# Designing a minibinder for a basic patch on SRP19

How does a small protein grip a surface crowded with lysine and arginine? Their long, flexible side chains end in positive charges that water already solvates well, and at this site they lie among leucines, a proline, a threonine and a glutamate. A binder has to make up for the water it displaces while fitting this mixed surface.

The target is the signal recognition particle 19 kDa protein (SRP19) from an unclassified Candidatus Bathyarchaeota archaeon, and the binder is a helical protein of 79 residues. Every structure and outcome here is computed, with no experimental confirmation.

Target sequence: MMLASNSKSIMPTNRGRIMHKKDKIILWPIYFDAAKTRGQGRRVPKTLAVPSPRIDELKEAVERLGLKYEMLLEASYPKTPWLKTGALLIDRNEKKNDLVKKVAKQLLKLREKFSSK

Starting binder: PPPSFKEYLNKISNASSPEEAMDYMEMLTDDYHDYLTQNYPDEYMKMKAIFMAEGDSEEDLEAKVKAFREVLEDIIAQQ

Structure prediction before any mutation:
Amino acid sequence: MMLASNSKSIMPTNRGRIMHKKDKIILWPIYFDAAKTRGQGRRVPKTLAVPSPRIDELKEAVERLGLKYEMLLEASYPKTPWLKTGALLIDRNEKKNDLVKKVAKQLLKLREKFSSK
Amino acid sequence: PPPSFKEYLNKISNASSPEEAMDYMEMLTDDYHDYLTQNYPDEYMKMKAIFMAEGDSEEDLEAKVKAFREVLEDIIAQQ
Repeated sequence: MMLASNSKSIMPTNRGRIMHKKDKIILWPIYFDAAKTRGQGRRVPKTLAVPSPRIDELKEAVERLGLKYEMLLEASYPKTPWLKTGALLIDRNEKKNDLVKKVAKQLLKLREKFSSK
Repeated sequence: PPPSFKEYLNKISNASSPEEAMDYMEMLTDDYHDYLTQNYPDEYMKMKAIFMAEGDSEEDLEAKVKAFREVLEDIIAQQ
């Protein structure tokens, strides 16, 4: 829909928000955390994870993939509502699991690039 | 207890799709992460490179599965 550029693409909140047809994918830093279990929220194998990922690193990874994003700096992962880690909202263009894997690979490349010296 | 390396090789080889095989490969590397990094670091790095490789077509996944099985067979042969 050409008019979708005038529509809000926003995550559902507690209630009262209207979901648009083009939903966004939310990415939490914990998805990529090598120090967490899958039950705690990690979504990639430890082989594709990094310790203590930060929202600014996820932002850089997404930018390198050429993806549009919005930052939710005050957001908390549902299982840890006291931790304001932030989150990214990515325009849906593929399956969430595929996007998560791509972001993980970029995050690893960023960590290796900075540690190669 | 997690499946053995031979049991994982069988699961990967008999998977109904390349996607299912990839899932078993990920489960193996999670189950044995510390063991692989400590005892088979070169093979672990090959496994990591396979996961890092670009390409998500069915043909690309089949190639990744084949490469992973070869690395896993090498580990099993050393045991």

Each trial makes substitutions in the parent sequence, meaning the best binder so far.

## Trial 1

Problem: Binder Glu26, in helix 2, forms salt bridges with target Arg38 and Lys101 and rests against Pro45. Binder Phe51, in helix 3, lies against target Thr47 and Leu48, its backbone hydrogen-bonding to Lys105. Is E26Y/F51R predicted to help or harm binding?

Solution: It harms predicted binding greatly, and the parent stays. No reliable complex emerges. Removing an acid and adding a base probably suits this positive surface poorly, though the two effects cannot be separated.

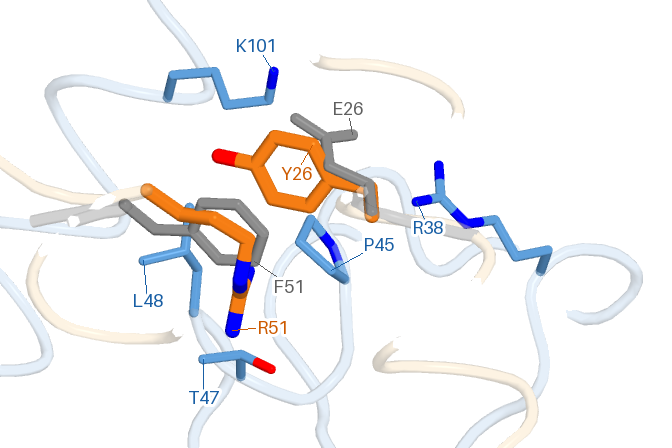
E26Y/F51R overlaid on the parent's pose near target Arg38, Pro45, Thr47, Leu48 and Lys101, with old side chains gray, new ones orange and target residues blue. The close-ups each come from a single predicted structure, whose polar contacts are dashed; some don't hold up in repeat predictions, and the text doesn't count them.

## Trial 2

Problem: Binder Met52, in helix 3, nestles among target Leu48, Lys105, Leu108 and Lys109. How does M52L fare against the parent sequence?

Solution: It is predicted to fare worse and is dropped. Leucine keeps target Lys105 and Leu108 but loses Leu48 and Lys109, while binder Glu26 loses its bridge to target Arg38. A shorter, branched side chain may be unable to span this patch.

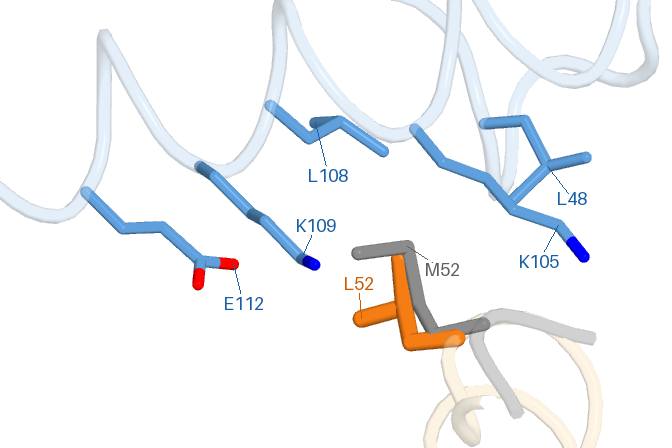
M52L with target Leu48, Lys105, Leu108, Lys109 and Glu112.

## Trial 3

Problem: Binder Lys48, in helix 3, leans on target Leu108 and forms a salt bridge with Glu112. Before K48N goes on an order sheet, should we expect it to hurt binding?

Solution: Yes, predicted binding suffers badly, so the lysine stays. The binder can no longer be placed with confidence. Short, neutral asparagine probably replaces neither lysine's reach nor its charge.

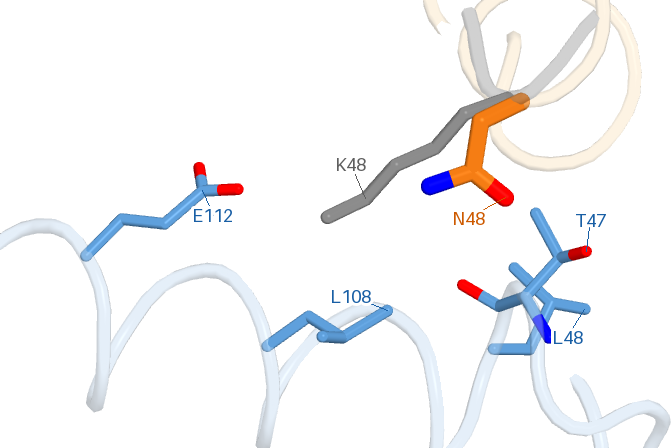
K48N overlaid on the parent's pose, with target Thr47, Leu48, Leu108 and Glu112.

## Trial 4

Problem: Binder Gln38, in helix 2, makes no lasting contact with the target. Does Q38K help or harm in the prediction?

Solution: It harms, and is discarded. The lysine finds no consistent partner either, so the contacts do not explain the loss.

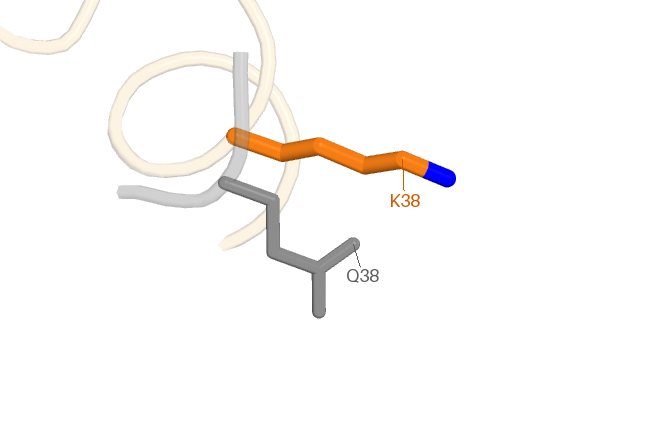
Q38K, with no target residue close enough to draw.

## Trial 5

Problem: K48L puts a hydrophobic residue where binder Lys48 meets target Leu108 and Glu112. How does this variant fare?

Solution: It fares far worse in the model and is rejected, with no dependable binding arrangement. Leucine might suit target Leu108 but cannot pair with Glu112. Together with K48N, this suggests that the position needs lysine's charge, its length or both.

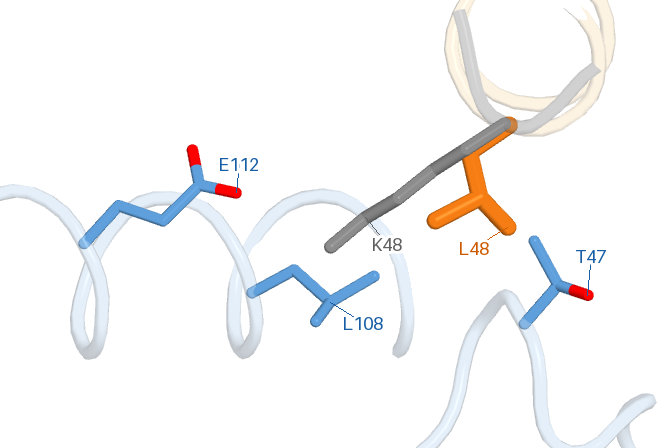
K48L overlaid on the parent's pose, with target Thr47, Leu108 and Glu112.

## Trial 6

Problem: Binder Met52 touches target Leu48, Lys105, Leu108 and Lys109, while binder Ala53, in the following loop, grazes target Lys105. Would M52W/A53P be expected to hurt binding?

Solution: Yes, modelled binding suffers, and the parent stands. The binder adopts a different pose, with Trp52 against target Arg38, Arg43, Val44 and Pro45, and the backbone of binder Pro53 hydrogen-bonded to target Asn97. Tryptophan's bulk or proline's rigidity may disfavor the original fit.

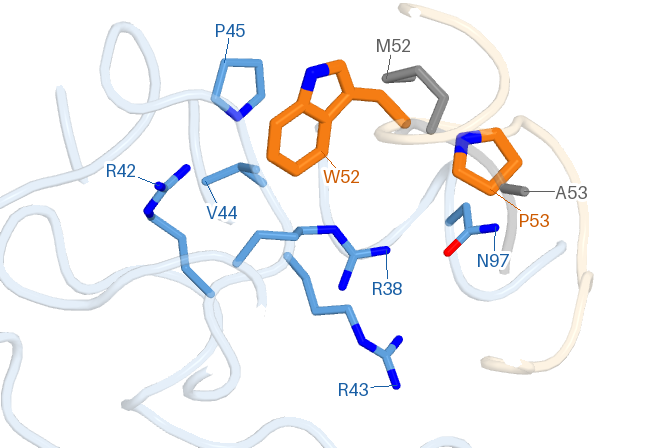
M52W/A53P with the parent overlaid on the variant's pose, beside target Arg38, Arg42, Arg43, Val44, Pro45 and Asn97.

## Trial 7

Problem: Binder Pro3 and Asp56 lie in loops and Lys6 in helix 1, none in regular contact with the target. Does P3L/K6E/D56N help or harm?

Solution: It harms the computed binding severely and is set aside. The model finds no trustworthy complex. The contacts offer no explanation, and no single substitution can be blamed.

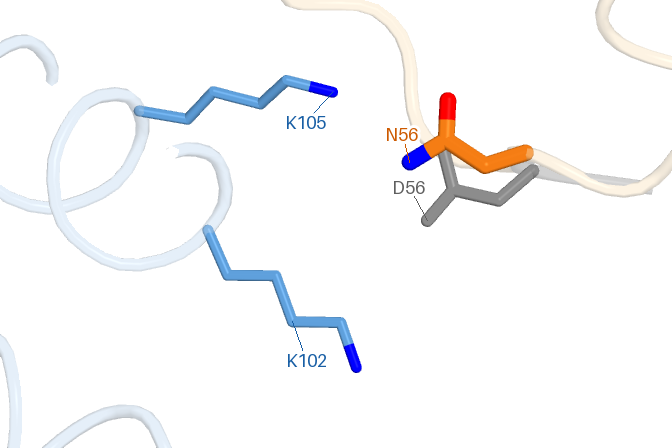
D56N overlaid on the parent's pose, with target Lys102 and Lys105.

## Trial 8

Problem: Binder Glu54, in the loop after helix 3, forms a salt bridge with target Lys109. How does E54F compare with the parent sequence?

Solution: It is predicted to fare worse, so Glu54 remains. Phenylalanine makes no persistent target contact, apparently giving up a charge pair without gaining any packing.

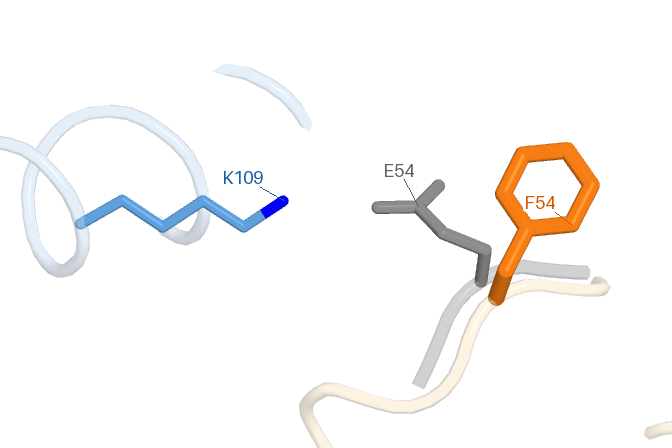
E54F with target Lys109.

## Trial 9

Problem: Binder Glu26 engages target Arg38, Pro45 and Lys101. Binder His33, also in helix 2, lies against target Lys46, and binder Ala53 brushes target Lys105. Would E26M/H33D/A53Y hurt?

Solution: Yes, predicted binding suffers greatly, and none of the three is kept. The binder's placement becomes uncertain. Losing the salt bridges of Glu26 is a plausible cause, as in trial 1, but the other substitutions may contribute.

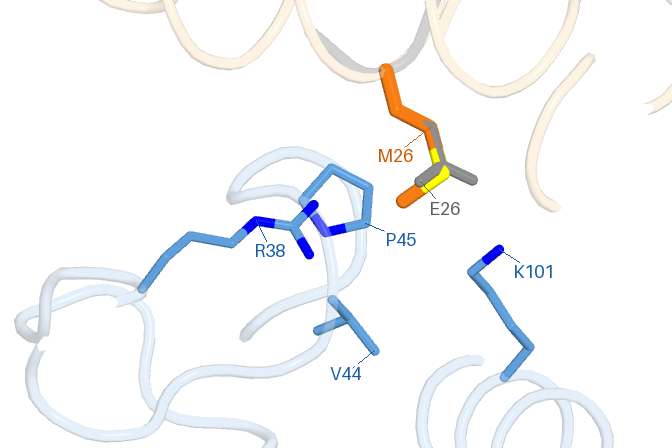
E26M overlaid on the parent's pose, with target Arg38, Val44, Pro45 and Lys101.

## Trial 10

Problem: Binder Glu26 bridges target Arg38 and Lys101, binder Met52 fills the patch around target Leu48 and Leu108, and binder Asp56 has no regular partner. Does the chemically conservative E26D/M52I/D56E help or harm?

Solution: It is predicted to do great harm, and the parent is retained. No convincing docked structure results. Aspartate may be too short, or branched isoleucine the wrong shape. Preserving charge and hydrophobicity does not guarantee preserving geometry.

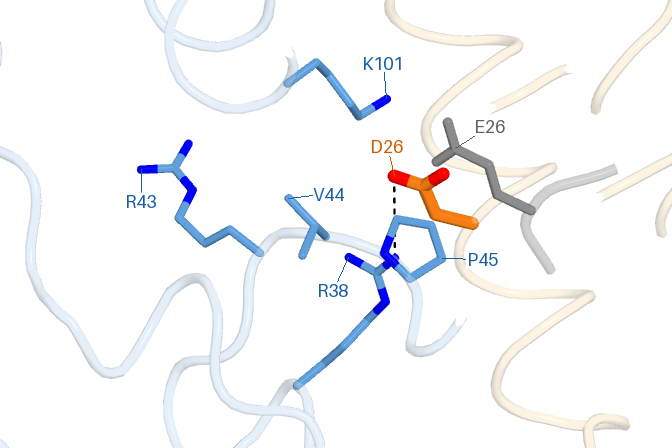
E26D with target Arg38, Arg43, Val44, Pro45 and Lys101.

## Trial 11

Problem: Binder Asp30, in helix 2, forms salt bridges with target Arg38 and Arg42, touches Pro45 and hydrogen-bonds to the backbone of Lys46. How does D30R fare?

Solution: It fares far worse in the prediction and is dropped. The model cannot settle on a complex. This isolated charge reversal probably turns attraction to the target's arginines into repulsion, while also removing a hydrogen-bond acceptor.

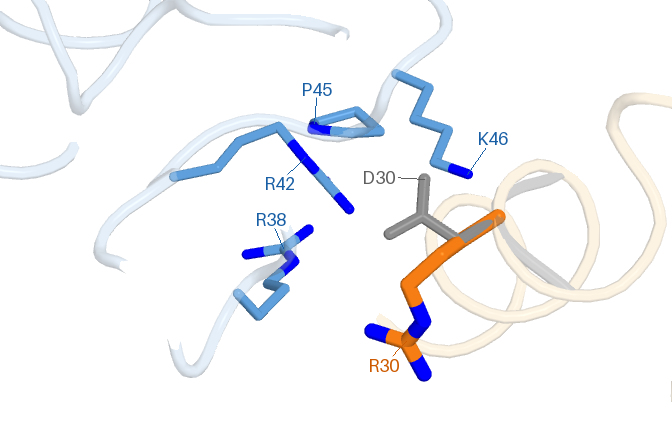
D30R overlaid on the parent's pose, with target Arg38, Arg42, Pro45 and Lys46.

## Trial 12

Problem: In binder helix 3, Asp42 has no sustained target contact, whereas Met52 meets target Leu48, Lys105, Leu108 and Lys109. Should anyone ordering D42E/M52P expect binding to suffer?

Solution: Yes, computed binding suffers heavily, and the parent stays. No credible pose remains. Proline is the likelier culprit, since it removes methionine's reach and can distort a helix, but it is not tested alone.

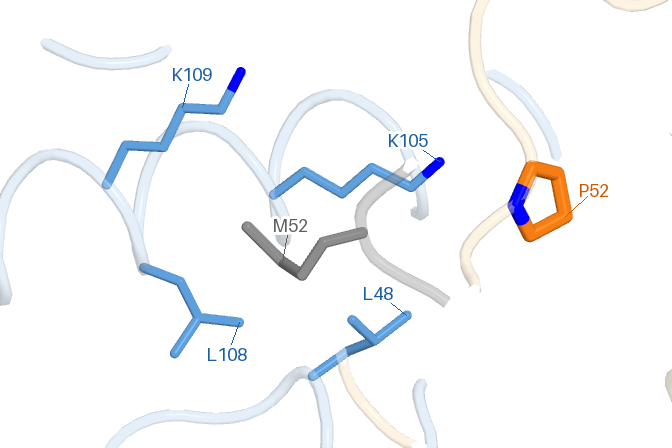
M52P overlaid on the parent's pose, with target Leu48, Lys105, Leu108 and Lys109.

## Trial 13

Problem: Binder Thr29, in helix 2, hydrogen-bonds to target Thr47. Binder Asp30 pairs with target Arg38 and Arg42, and binder Phe51 covers target Thr47 and Leu48. Does T29H/D30N/F51R help or harm?

Solution: It harms predicted binding greatly and is rejected. The binding geometry is left unresolved. Once again an acid is lost and an arginine added opposite a basic surface, which is probably costly, although each substitution's share is unknown.

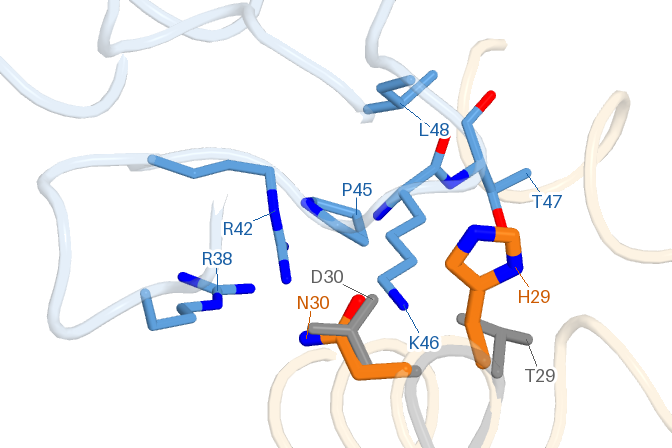
D30N and T29H overlaid on the parent's pose, with target Arg38, Arg42, Pro45, Lys46, Thr47 and Leu48.

## Trial 14

Problem: Binder Glu62 and Ile75 sit in helix 4, neither consistently touching the target. How does E62K/I75V fare?

Solution: It is predicted to fare better and becomes the parent sequence. Neither new residue holds a target contact, so the contacts leave the gain unexplained. An effect within the binder's own fold is possible, from either substitution or both.

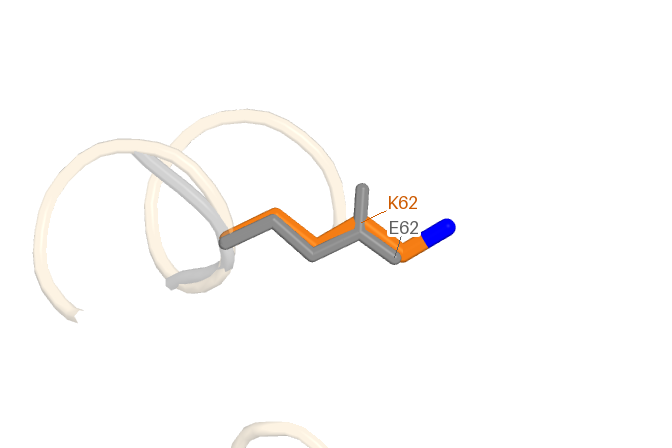
E62K, with no target residue near enough to show.

## Trial 15

Problem: Binder Glu70, also in helix 4, has no stable partner on the target. Would adding E70K hurt binding?

Solution: No, it actually helps predicted binding and is carried forward. Lys70 likewise lacks a target partner, so any benefit is presumably indirect. Positive charge alone is an incomplete explanation, since Q38K also adds it and fares worse.

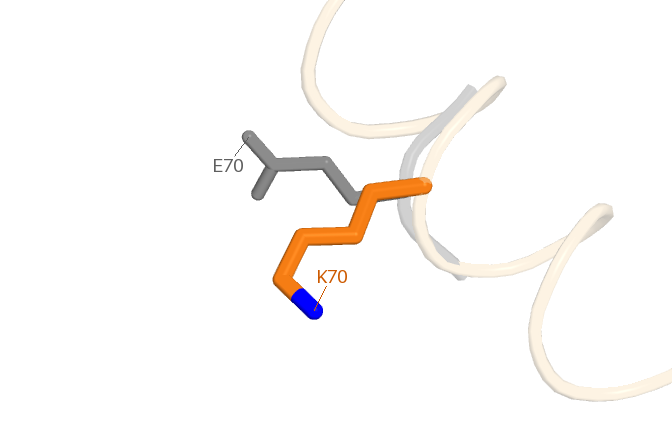
E70K, with no target residue within drawing distance.

## Trial 16

Problem: Binder Lys6 in helix 1, Leu28 in helix 2 and Asp56 in a loop make no lasting target contacts. Does K6E/L28M/D56N help or harm?

Solution: It helps in the model and gives the new parent sequence. Binder Asn56 just brushes target Asp98, binder Glu6 and Met28 remain unengaged, and binder Asp30 stops resting against target Pro45. These small shifts do not clearly explain the gain. K6E and D56N also appear in trial 7, which fares far worse, so the difference may lie in P3L, L28M or the changed parent.

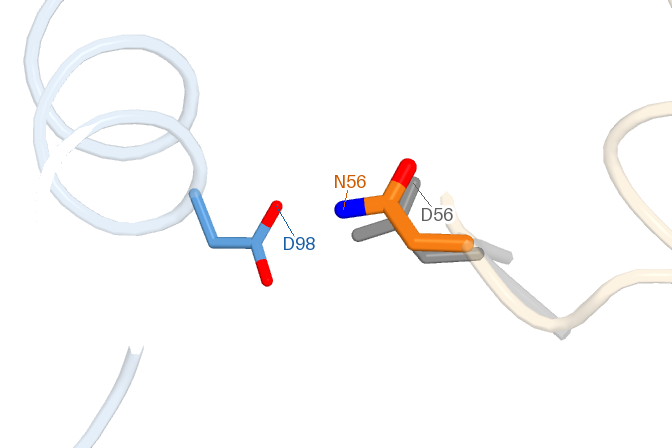
D56N with target Asp98.

## Trial 17

Problem: Binder Pro1, at the amino terminus, and Lys66 and Glu73, in helix 4, have no persistent target contacts. How does P1S/K66S/E73K fare?

Solution: It is predicted to fare far worse, leaving the parent unchanged. The binder is no longer reliably positioned, for reasons the contacts do not reveal.

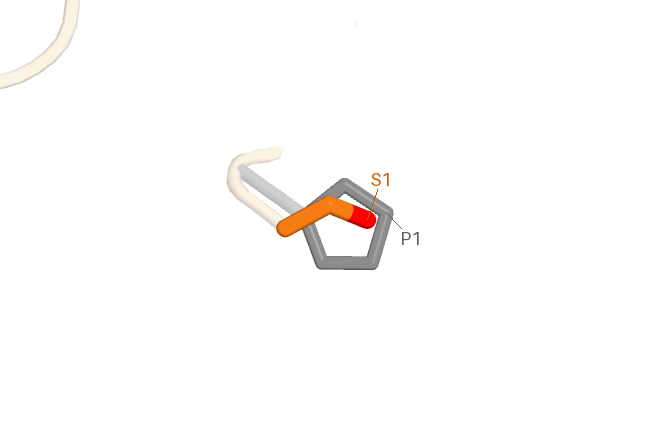
P1S overlaid on the parent's pose, with no target residue close enough to draw.

## What the predictions favor

The best design comes from trial 16 and carries K6E/L28M/D56N/E62K/E70K/I75V. It has a confidently modelled interface, and its predicted binding is far better than that of the starting binder.

Final binder: PPPSFEEYLNKISNASSPEEAMDYMEMMTDDYHDYLTQNYPDEYMKMKAIFMAEGNSEEDLKAKVKAFRKVLEDVIAQQ

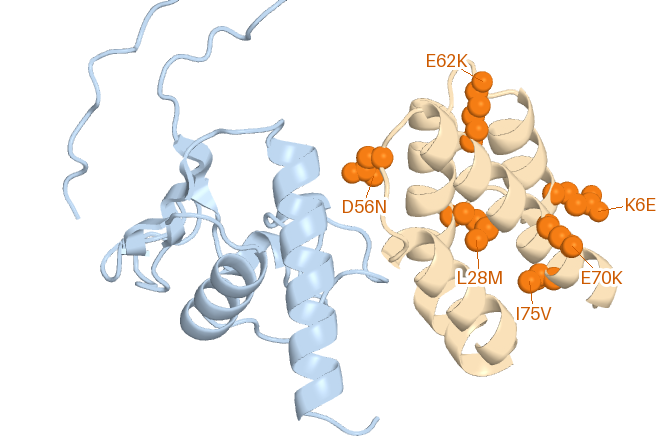
The final complex, with the target pale blue, the binder pale orange and side chains that differ from the start as orange spheres.

On binder helix 2, the predictions favor acids facing the target's basic residues: glutamate at position 26 for target Arg38 and Lys101, and aspartate at position 30 for target Arg38, Arg42 and the Lys46 backbone. Binder His33 adds packing against target Lys46.

On helix 3, they favor lysine at position 48 for target Glu112, and long, unbranched methionine at position 52 against target Leu48 and Lys105. The binder's aromatic Tyr44 and Phe51 cover target Thr47, with Phe51 also reaching target Leu48, although Tyr44 is never varied and Phe51 never alone. The backbones of binder Phe51 and Ala53 hydrogen-bond to target Lys105. Glutamate is preferred to phenylalanine at binder position 54, though its salt bridge is not among the final contacts.

The predictions disfavor reversing the charge of binder Asp30, making Lys48 short and neutral, or replacing Met52 with leucine. Combinations that alter Glu26 or put arginine at position 51 also fare badly. Every gain comes from positions that begin without a lasting target contact, but so do some large losses. The favored approach is therefore to preserve the charge pairs and nonpolar contacts at the center of the interface, and to evaluate each substitution around them in the sequence that will carry it.